The starting design is a 123-residue nanobody that the modelling cannot place with any confidence on its target, the PRC barrel domain of ribosome maturation factor RimM from Shewanella putrefaciens. All structures and outcomes here are computed, not measured.

Target sequence: EDEFYWRDLIGCEVVNTTGYNMGIVDQIVETGSNDVLLVKANAKDSFGKVERMIPFVPEQFIKTVDVQGKQILVDWDPDF

Starting nanobody: EVQLVESGGGVVQPGGSLRLSCAASGFTFRLSTLYWYRQAAGIERELIASITITGTTKYVDSVKGRFTISRDNSENTMYLQMNSLRAEDTGLYYCASEELVFRGGIPVIAHYWGQGTLVTVSS

Predicted starting complex, target first:
């Protein structure tokens, strides 16, 4: 795998495939199946979200991870 | 089997206090967003407070400053501390939760509801 650690994802901006800024990664939580990004939504979030749970599933939901640029591209519905 | 069981409702005078509890089982409580709703007779159920997985709270204006939502993940229990109660707070209070689950690899938000506990604020 890549050389990043889960802690390196904290603070990354999360943008979906249509260009919507979903927020900033606040925590990563281990579950019994997939790890989940807990994304703190922006204060003026267009969908009224405070927090989003986005499964960390490479290729399916997580499209790119750019630790240096502090950005994660996701295929995820911002209104989910 | 998922269960959300409210308790702590009752009859109280205006200006009084009550603490509601919501005991949960059968789902991953610590990874769920939790809610309190209330319903007065003849009107639609109203969301009054929420608490996220990370502990961020939100309140409707009518209860802000008087009600406090909290959670205890070690006890799988959510609370609603209700102070300075008014007649308009009378109603049936429900706890609710939302859990991210996977069905055949497809993420779904599961919604769970309690049966409600009655709060009556009367002179």
């Amino acid at each position: 795998e890549d050389e990043f650690y889960w802690r390196d994802l904290i603070g990354c901006e999360v943008v979906n495939t249509t260009g919507y800024n979903m927020g900033i990664v606040d925590q990563i939580v281990e579950t019994g199946s997939n790890d989940v990004l807990l994304v703190k939504a922006n204060a003026k979030d267009s969908f009224g979200k405070v927090e989003r749970m986005i499964p960390f599933v490479p290729e399916q939901f997580i499209k790119t991870v750019d630790v240096q640029g502090k950005q994660i591209l996701v295929d995820w519905d911002p209104d989910f | 089997e998922v269960q959300l069981v409210e308790s702590g409702g009752g009859v109280v005078q205006p200006g009084g206090s009550l603490r509601l509890s919501c005991a949960a089982s059968g789902f991953t409580f610590r990874l769920s967003t939790l809610y309190w709703y209330r319903q007065a007779a003849g009107i639609e159920r109203e969301l009054i407070a929420s608490i996220t997985i990370t502990g961020t709270t939100k309140y409707v204006d009518s209860v802000k400053g008087r009600f406090t939502i909290s959670r205890d993940n070690s006890e799988n229990t959510m609370y609603l501390q209700m102070n300075s109660l008014r007649a308009e707070d009378t109603g049936l209070y429900y706890c609710a939760s939302e859990e991210l689950v996977f069905r055949g690899g497809i993420p779904v938000i599961a919604h769970y509801w309690g049966q409600g506990t009655l709060v009556t604020v009367s002179s």

Residues are numbered sequentially along each chain, not by an antibody scheme. Each candidate is made from the running best, initially the starting design, and compared with it.

## Candidate 1: positions 54 and 56

The p.Thr54Ser/p.Thr56Ser variant is predicted to leave the binder about as able to bind the target. Both CDR2 residues keep a hydroxyl and lose a methyl group. Neither design has a reliable pose, and the swaps are not kept.

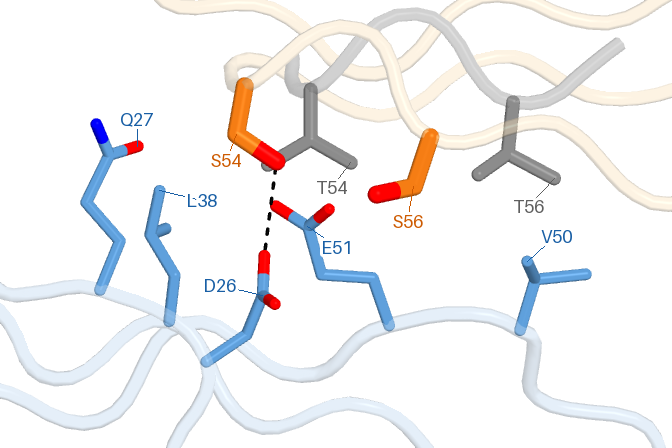
The p.Thr54Ser/p.Thr56Ser swaps, old side chains in gray and new in orange, with target Asp26, Gln27, Leu38, Val50 and Glu51 in blue. Dashes in these pictures mark polar contacts in a single prediction; the text goes by what most predictions agree on, which may be fewer bonds.

## Candidate 2: positions 108 and 110

The p.Val108Pro/p.Ala110Glu variant's computed affinity is lower than that of the running best. Proline restricts the CDR3 backbone and glutamate adds a negative charge, but without a dependable pose neither can be tied to the loss.

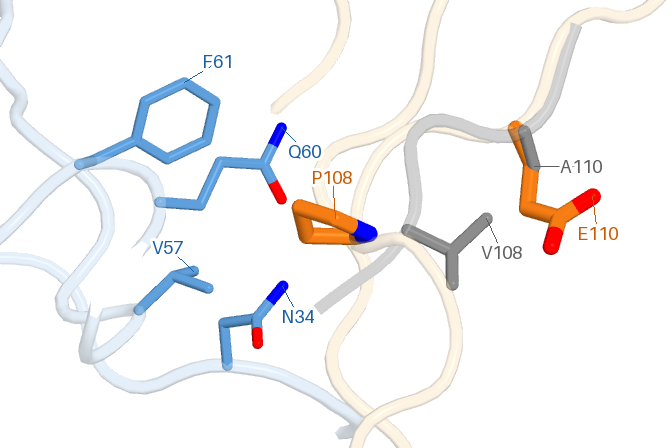
The p.Val108Pro/p.Ala110Glu swaps with target Asn34, Val57, Gln60 and Phe61, the old binder overlaid on the new pose.

## Candidate 3: positions 53 and 107

Next is p.Ile53Phe/p.Pro107Val, and predicted affinity worsens. CDR2 gains an aromatic ring while CDR3 loses a rigid proline. Either bulk or flexibility could be responsible, and there are no trustworthy contacts to decide between them.

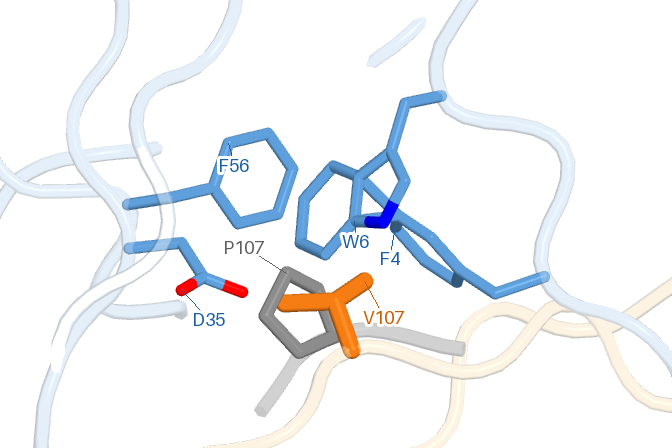
The p.Pro107Val swap with target Phe4, Trp6, Asp35 and Phe56, the old binder overlaid on the new pose.

## Candidate 4: position 52

Following p.Thr52Ser, modelled affinity is roughly maintained. Trimming a methyl group from this CDR2 residue leaves the binder's placement uncertain, and the starting design stays.

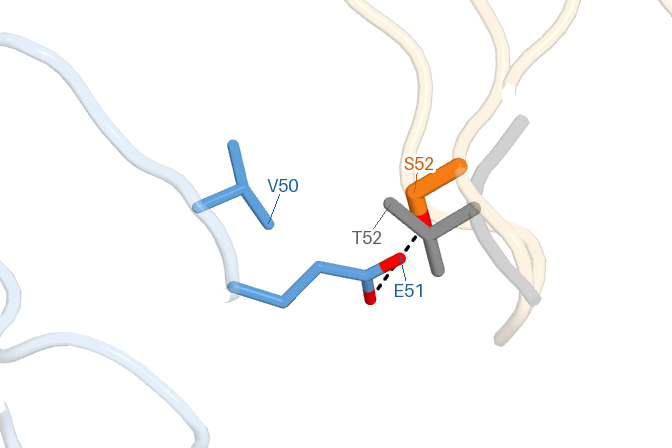
The p.Thr52Ser swap with target Val50 and Glu51.

## Candidate 5: position 54

The p.Thr54Gln swap is expected to leave the binder less able to bind. Glutamine is still polar, but longer and more flexible than threonine. This CDR2 position may prefer a compact side chain, though no reliable pose backs that up.

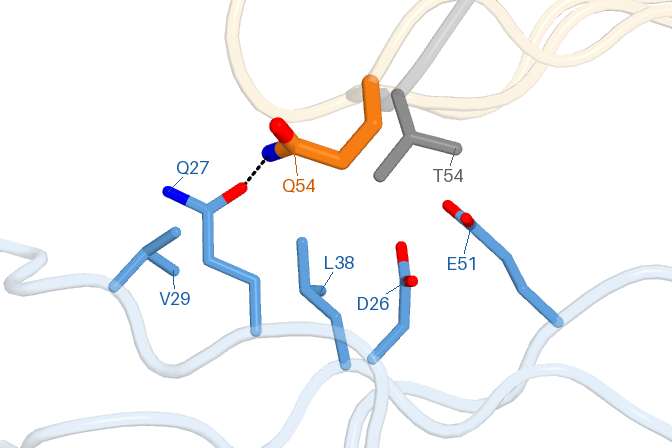
The p.Thr54Gln swap with target Asp26, Gln27, Val29, Leu38 and Glu51.

## Candidate 6: position 30

The p.Arg30Ile variant's predicted affinity is lower than the running best's. A positive CDR1 side chain becomes hydrophobic. Losing that charge could be unhelpful against an acidic target, but this is an inference from sequence alone.

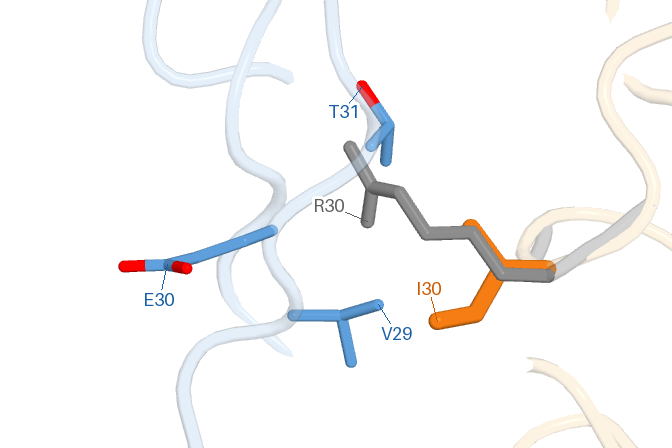
The p.Arg30Ile swap with target Val29, Glu30 and Thr31, the old binder overlaid on the new pose.

## Candidate 7: positions 53 and 56

With p.Ile53Leu/p.Thr56Met, computed affinity worsens. Both CDR2 residues lose their branching next to the backbone, and position 56 becomes longer and less polar. The binder's placement is still unresolved, so contacts offer no explanation.

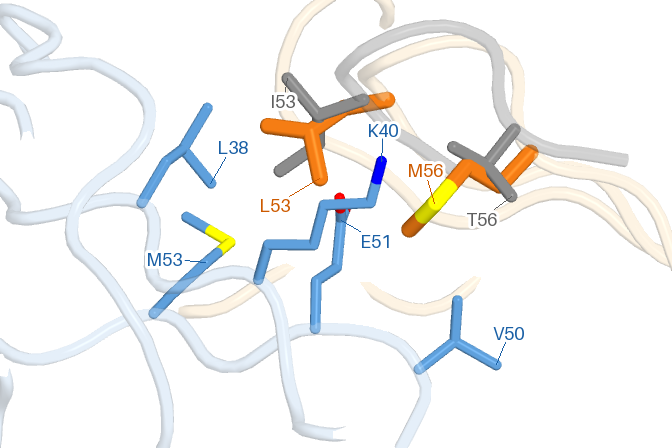
The p.Ile53Leu/p.Thr56Met swaps with target Leu38, Lys40, Val50, Glu51 and Met53.

## Candidate 8: position 31

Following p.Leu31Phe, predicted affinity decreases. This CDR1 residue stays hydrophobic, so the ring's size or shape may be the problem, though there is no firm pose to check against. The starting design remains the running best.

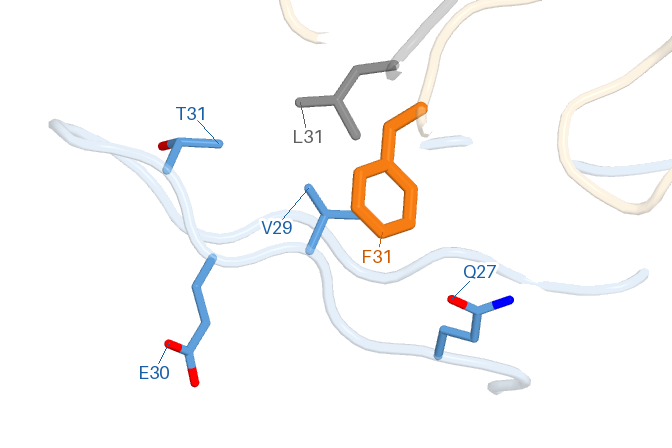
The p.Leu31Phe swap with target Gln27, Val29, Glu30 and Thr31.

## Candidate 9: positions 33 and 109

The p.Thr33Ile/p.Ile109Leu variant is predicted to leave the binder far better able to bind, and becomes the running best. Where no contacts could be assigned before, there is now a defined pose: Ile33 in CDR1 rests against target Met53, and Leu109 in CDR3 against target Phe80.

Replacing threonine's hydroxyl with hydrocarbon plausibly gives the methionine a better nonpolar partner. Leucine is the same size as isoleucine but branches farther out, which may suit the phenylalanine ring or the loop's shape. The swaps arrive together, so neither gets sole credit, and both carry forward.

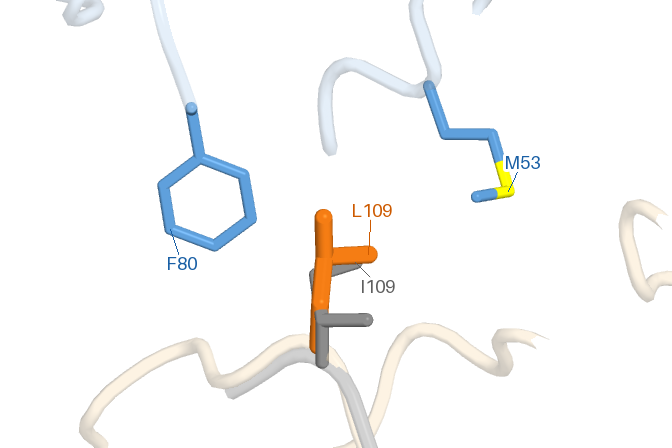
The p.Ile109Leu swap with target Met53 and Phe80.

## Candidate 10: position 56

The p.Thr56Ser variant's modelled affinity is slightly higher than that of the running best, and the swap is kept. In CDR2, Thr56 lies against target Val50, whereas Ser56 only grazes target Lys40.

The gains appear elsewhere. Binder Ile33 and Ile53 now both press against target Glu51, and binder Thr54 forms a hydrogen bond to target Asp26. The smaller side chain may let these residues settle closer, just outweighing its own lost contact.

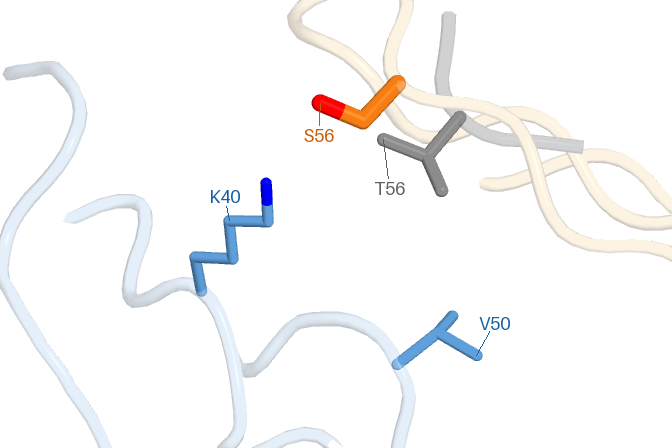
The p.Thr56Ser swap with target Lys40 and Val50.

## Candidate 11: positions 52 and 53

Next is p.Thr52Gly/p.Ile53Val. Predicted affinity improves greatly, and both CDR2 swaps join the running best. Thr52 sits against target Val50 and Glu51, which Gly52 merely brushes. Val53 retains isoleucine's contact with target Leu38 and its backbone hydrogen bond to Glu51, but gives up packing against Glu51 and Met53.

Around them, binder Ser50 now meets target Val50, and binder Thr54 gains packing and a backbone hydrogen bond with target Glu51. Thr54 loses its hydrogen bond to target Asp26, and binder Leu100 comes away from target Phe80. A reasonable reading is that less bulk, perhaps with glycine's backbone freedom, lets CDR2 fit the target more closely. The two swaps' contributions cannot be separated.

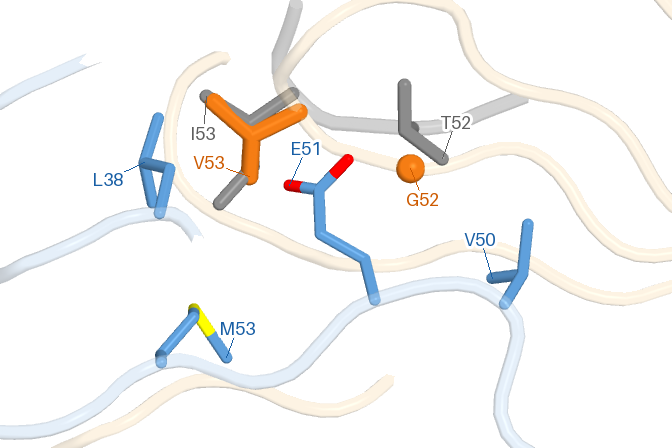
The p.Thr52Gly/p.Ile53Val swaps with target Leu38, Val50, Glu51 and Met53.

## Candidate 12: positions 109 and 110

Following p.Leu109Tyr/p.Ala110Glu, computed affinity is about maintained, and the running best is unchanged. In CDR3, Tyr109 keeps leucine's contact with target Phe80, and also leans on target Met53 and hydrogen-bonds to its backbone. Position 110 makes no lasting contact as either alanine or glutamate.

The added contacts bring no clear net gain. Burying a hydroxyl costs interactions with water, which could cancel the new bond, or the glutamate could be masking a benefit.

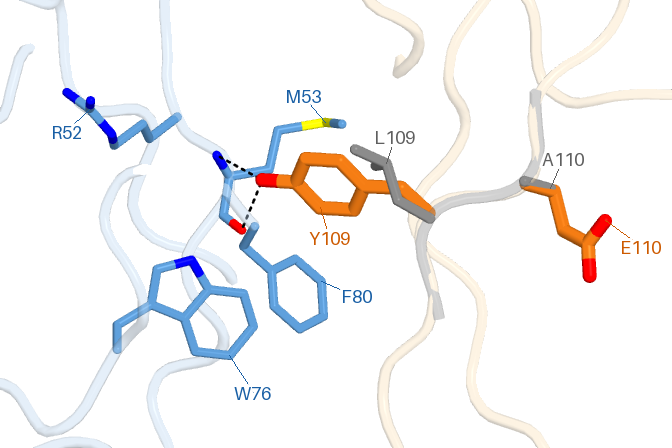
The p.Leu109Tyr/p.Ala110Glu swaps with target Arg52, Met53, Trp76 and Phe80.

## Candidate 13: positions 54 and 106

The p.Thr54Ser/p.Ile106Pro variant is expected to leave the binder less able to bind, and is dropped. Ser54 preserves threonine's backbone and side-chain hydrogen bonds to target Glu51, but loses its packing against target Asp26, Gln27, Leu38 and Glu51. Binder Ser50 also parts from target Val50, and binder Ser56 from target Lys40.

This suggests that threonine's methyl group helps seat CDR2. Position 106 in CDR3 has no persistent target contact before or after, but proline could still alter that loop and share the blame.

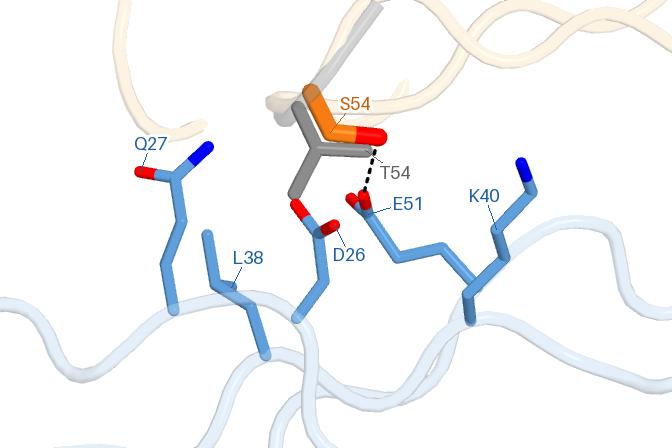
The p.Thr54Ser swap with target Asp26, Gln27, Leu38, Lys40 and Glu51.

## Candidate 14: positions 31 and 54

The p.Leu31Tyr/p.Thr54Ser variant's predicted affinity is far lower than the running best's. In CDR1, Leu31 touches target Val29 and Thr31, while Tyr31 reaches only Val29. Ser54 keeps the hydrogen bonds to target Glu51, but of threonine's packing partners it retains only Asp26. A new contact between binder Lys58 and target Lys49 evidently does not compensate.

Since phenylalanine at 31 also fares worse, an aromatic ring probably fits poorly there, although the thinner packing at 54 may contribute. Neither swap is kept.

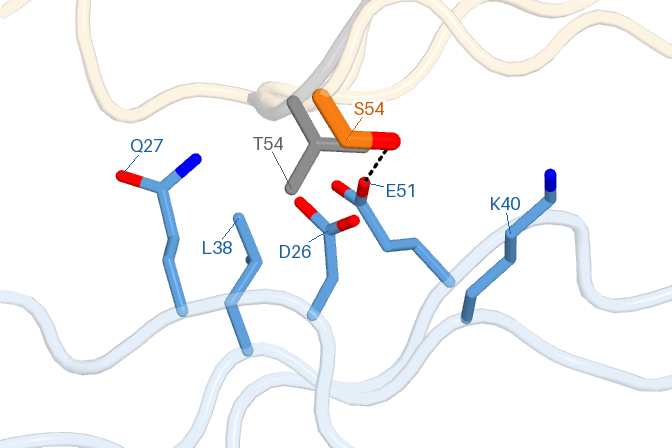
The p.Thr54Ser swap in this candidate, with target Asp26, Gln27, Leu38, Lys40 and Glu51.

## Candidate 15: positions 56 and 109

With p.Ser56Thr/p.Leu109Ile, which restores two starting residues, modelled affinity worsens and the running best stands. Thr56 keeps serine's contact with target Lys40 and adds Val50, while Ile109 meets target Phe80 as leucine does.

Nearby, binder Thr54 regains its hydrogen bond to target Asp26 but loses packing against Glu51. Binder Lys58 trades contact with target Gly48 for a hydrogen bond to the backbone of Lys49. These mixed changes do not clearly explain the loss, which could reflect a shifted CDR2 or the altered branching at 109.

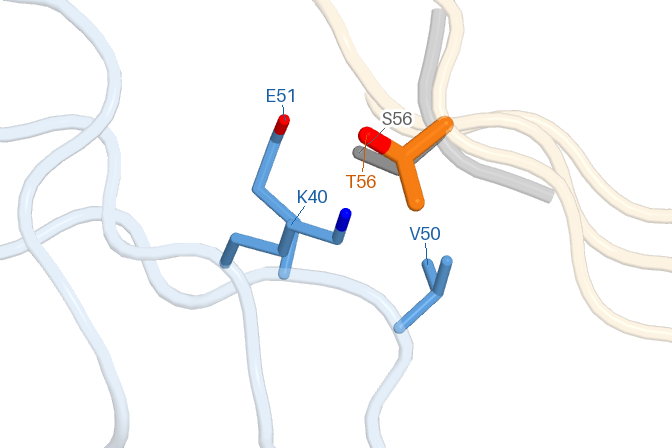
The p.Ser56Thr swap with target Lys40, Val50 and Glu51.

## The resulting design

The best design overall is candidate 11, carrying p.Thr33Ile/p.Thr52Gly/p.Ile53Val/p.Thr56Ser/p.Ile109Leu. It has a confidently modelled interface and is predicted to bind far better than the start.

Final sequence: EVQLVESGGGVVQPGGSLRLSCAASGFTFRLSILYWYRQAAGIERELIASIGVTGSTKYVDSVKGRFTISRDNSENTMYLQMNSLRAEDTGLYYCASEELVFRGGIPVLAHYWGQGTLVTVSS

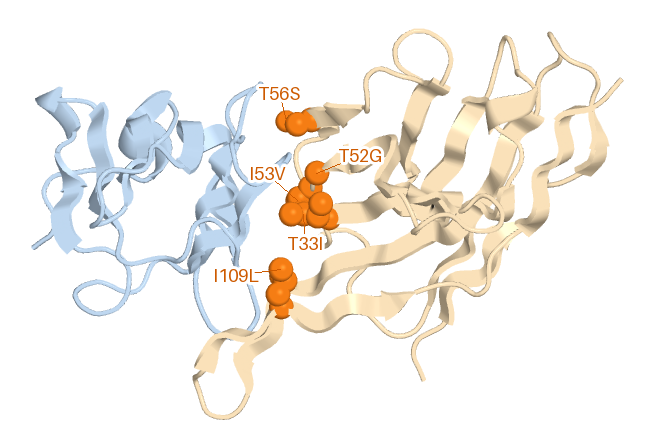
The final complex, with the target in pale blue, the binder in pale orange and side chains that differ from the start as orange spheres.

## What this target wants

The predictions favor hydrophobic side chains in CDR1 and CDR3. Binder Leu31 covers target Val29 and Thr31, Ile33 meets Glu51 and Met53, and Leu109 meets Phe80, where tyrosine also appears tolerable. Binder Pro107 lies against target Phe61 and Trp76. Binder Leu100, against target Val36, Met53 and Pro55, and binder Phe102, against target Ser33, Asn34 and Pro55, also carry the interface, though neither is varied here.

In CDR2, they favor compact residues: glycine at 52 paired with valine at 53, and serine at 56. These surround Thr54, which both hydrogen-bonds to target Glu51 and fits against Asp26, Gln27 and Leu38, while binder Ser50 and Lys58 contact target Val50.

The predictions argue against aromatics at binder position 31, isoleucine at 30 and glutamine at 54. Less certainly, since the evidence comes from paired swaps, they disfavor serine at 54 once the binder is seated, bulkier residues at 53 and 56, and adding or removing prolines in CDR3.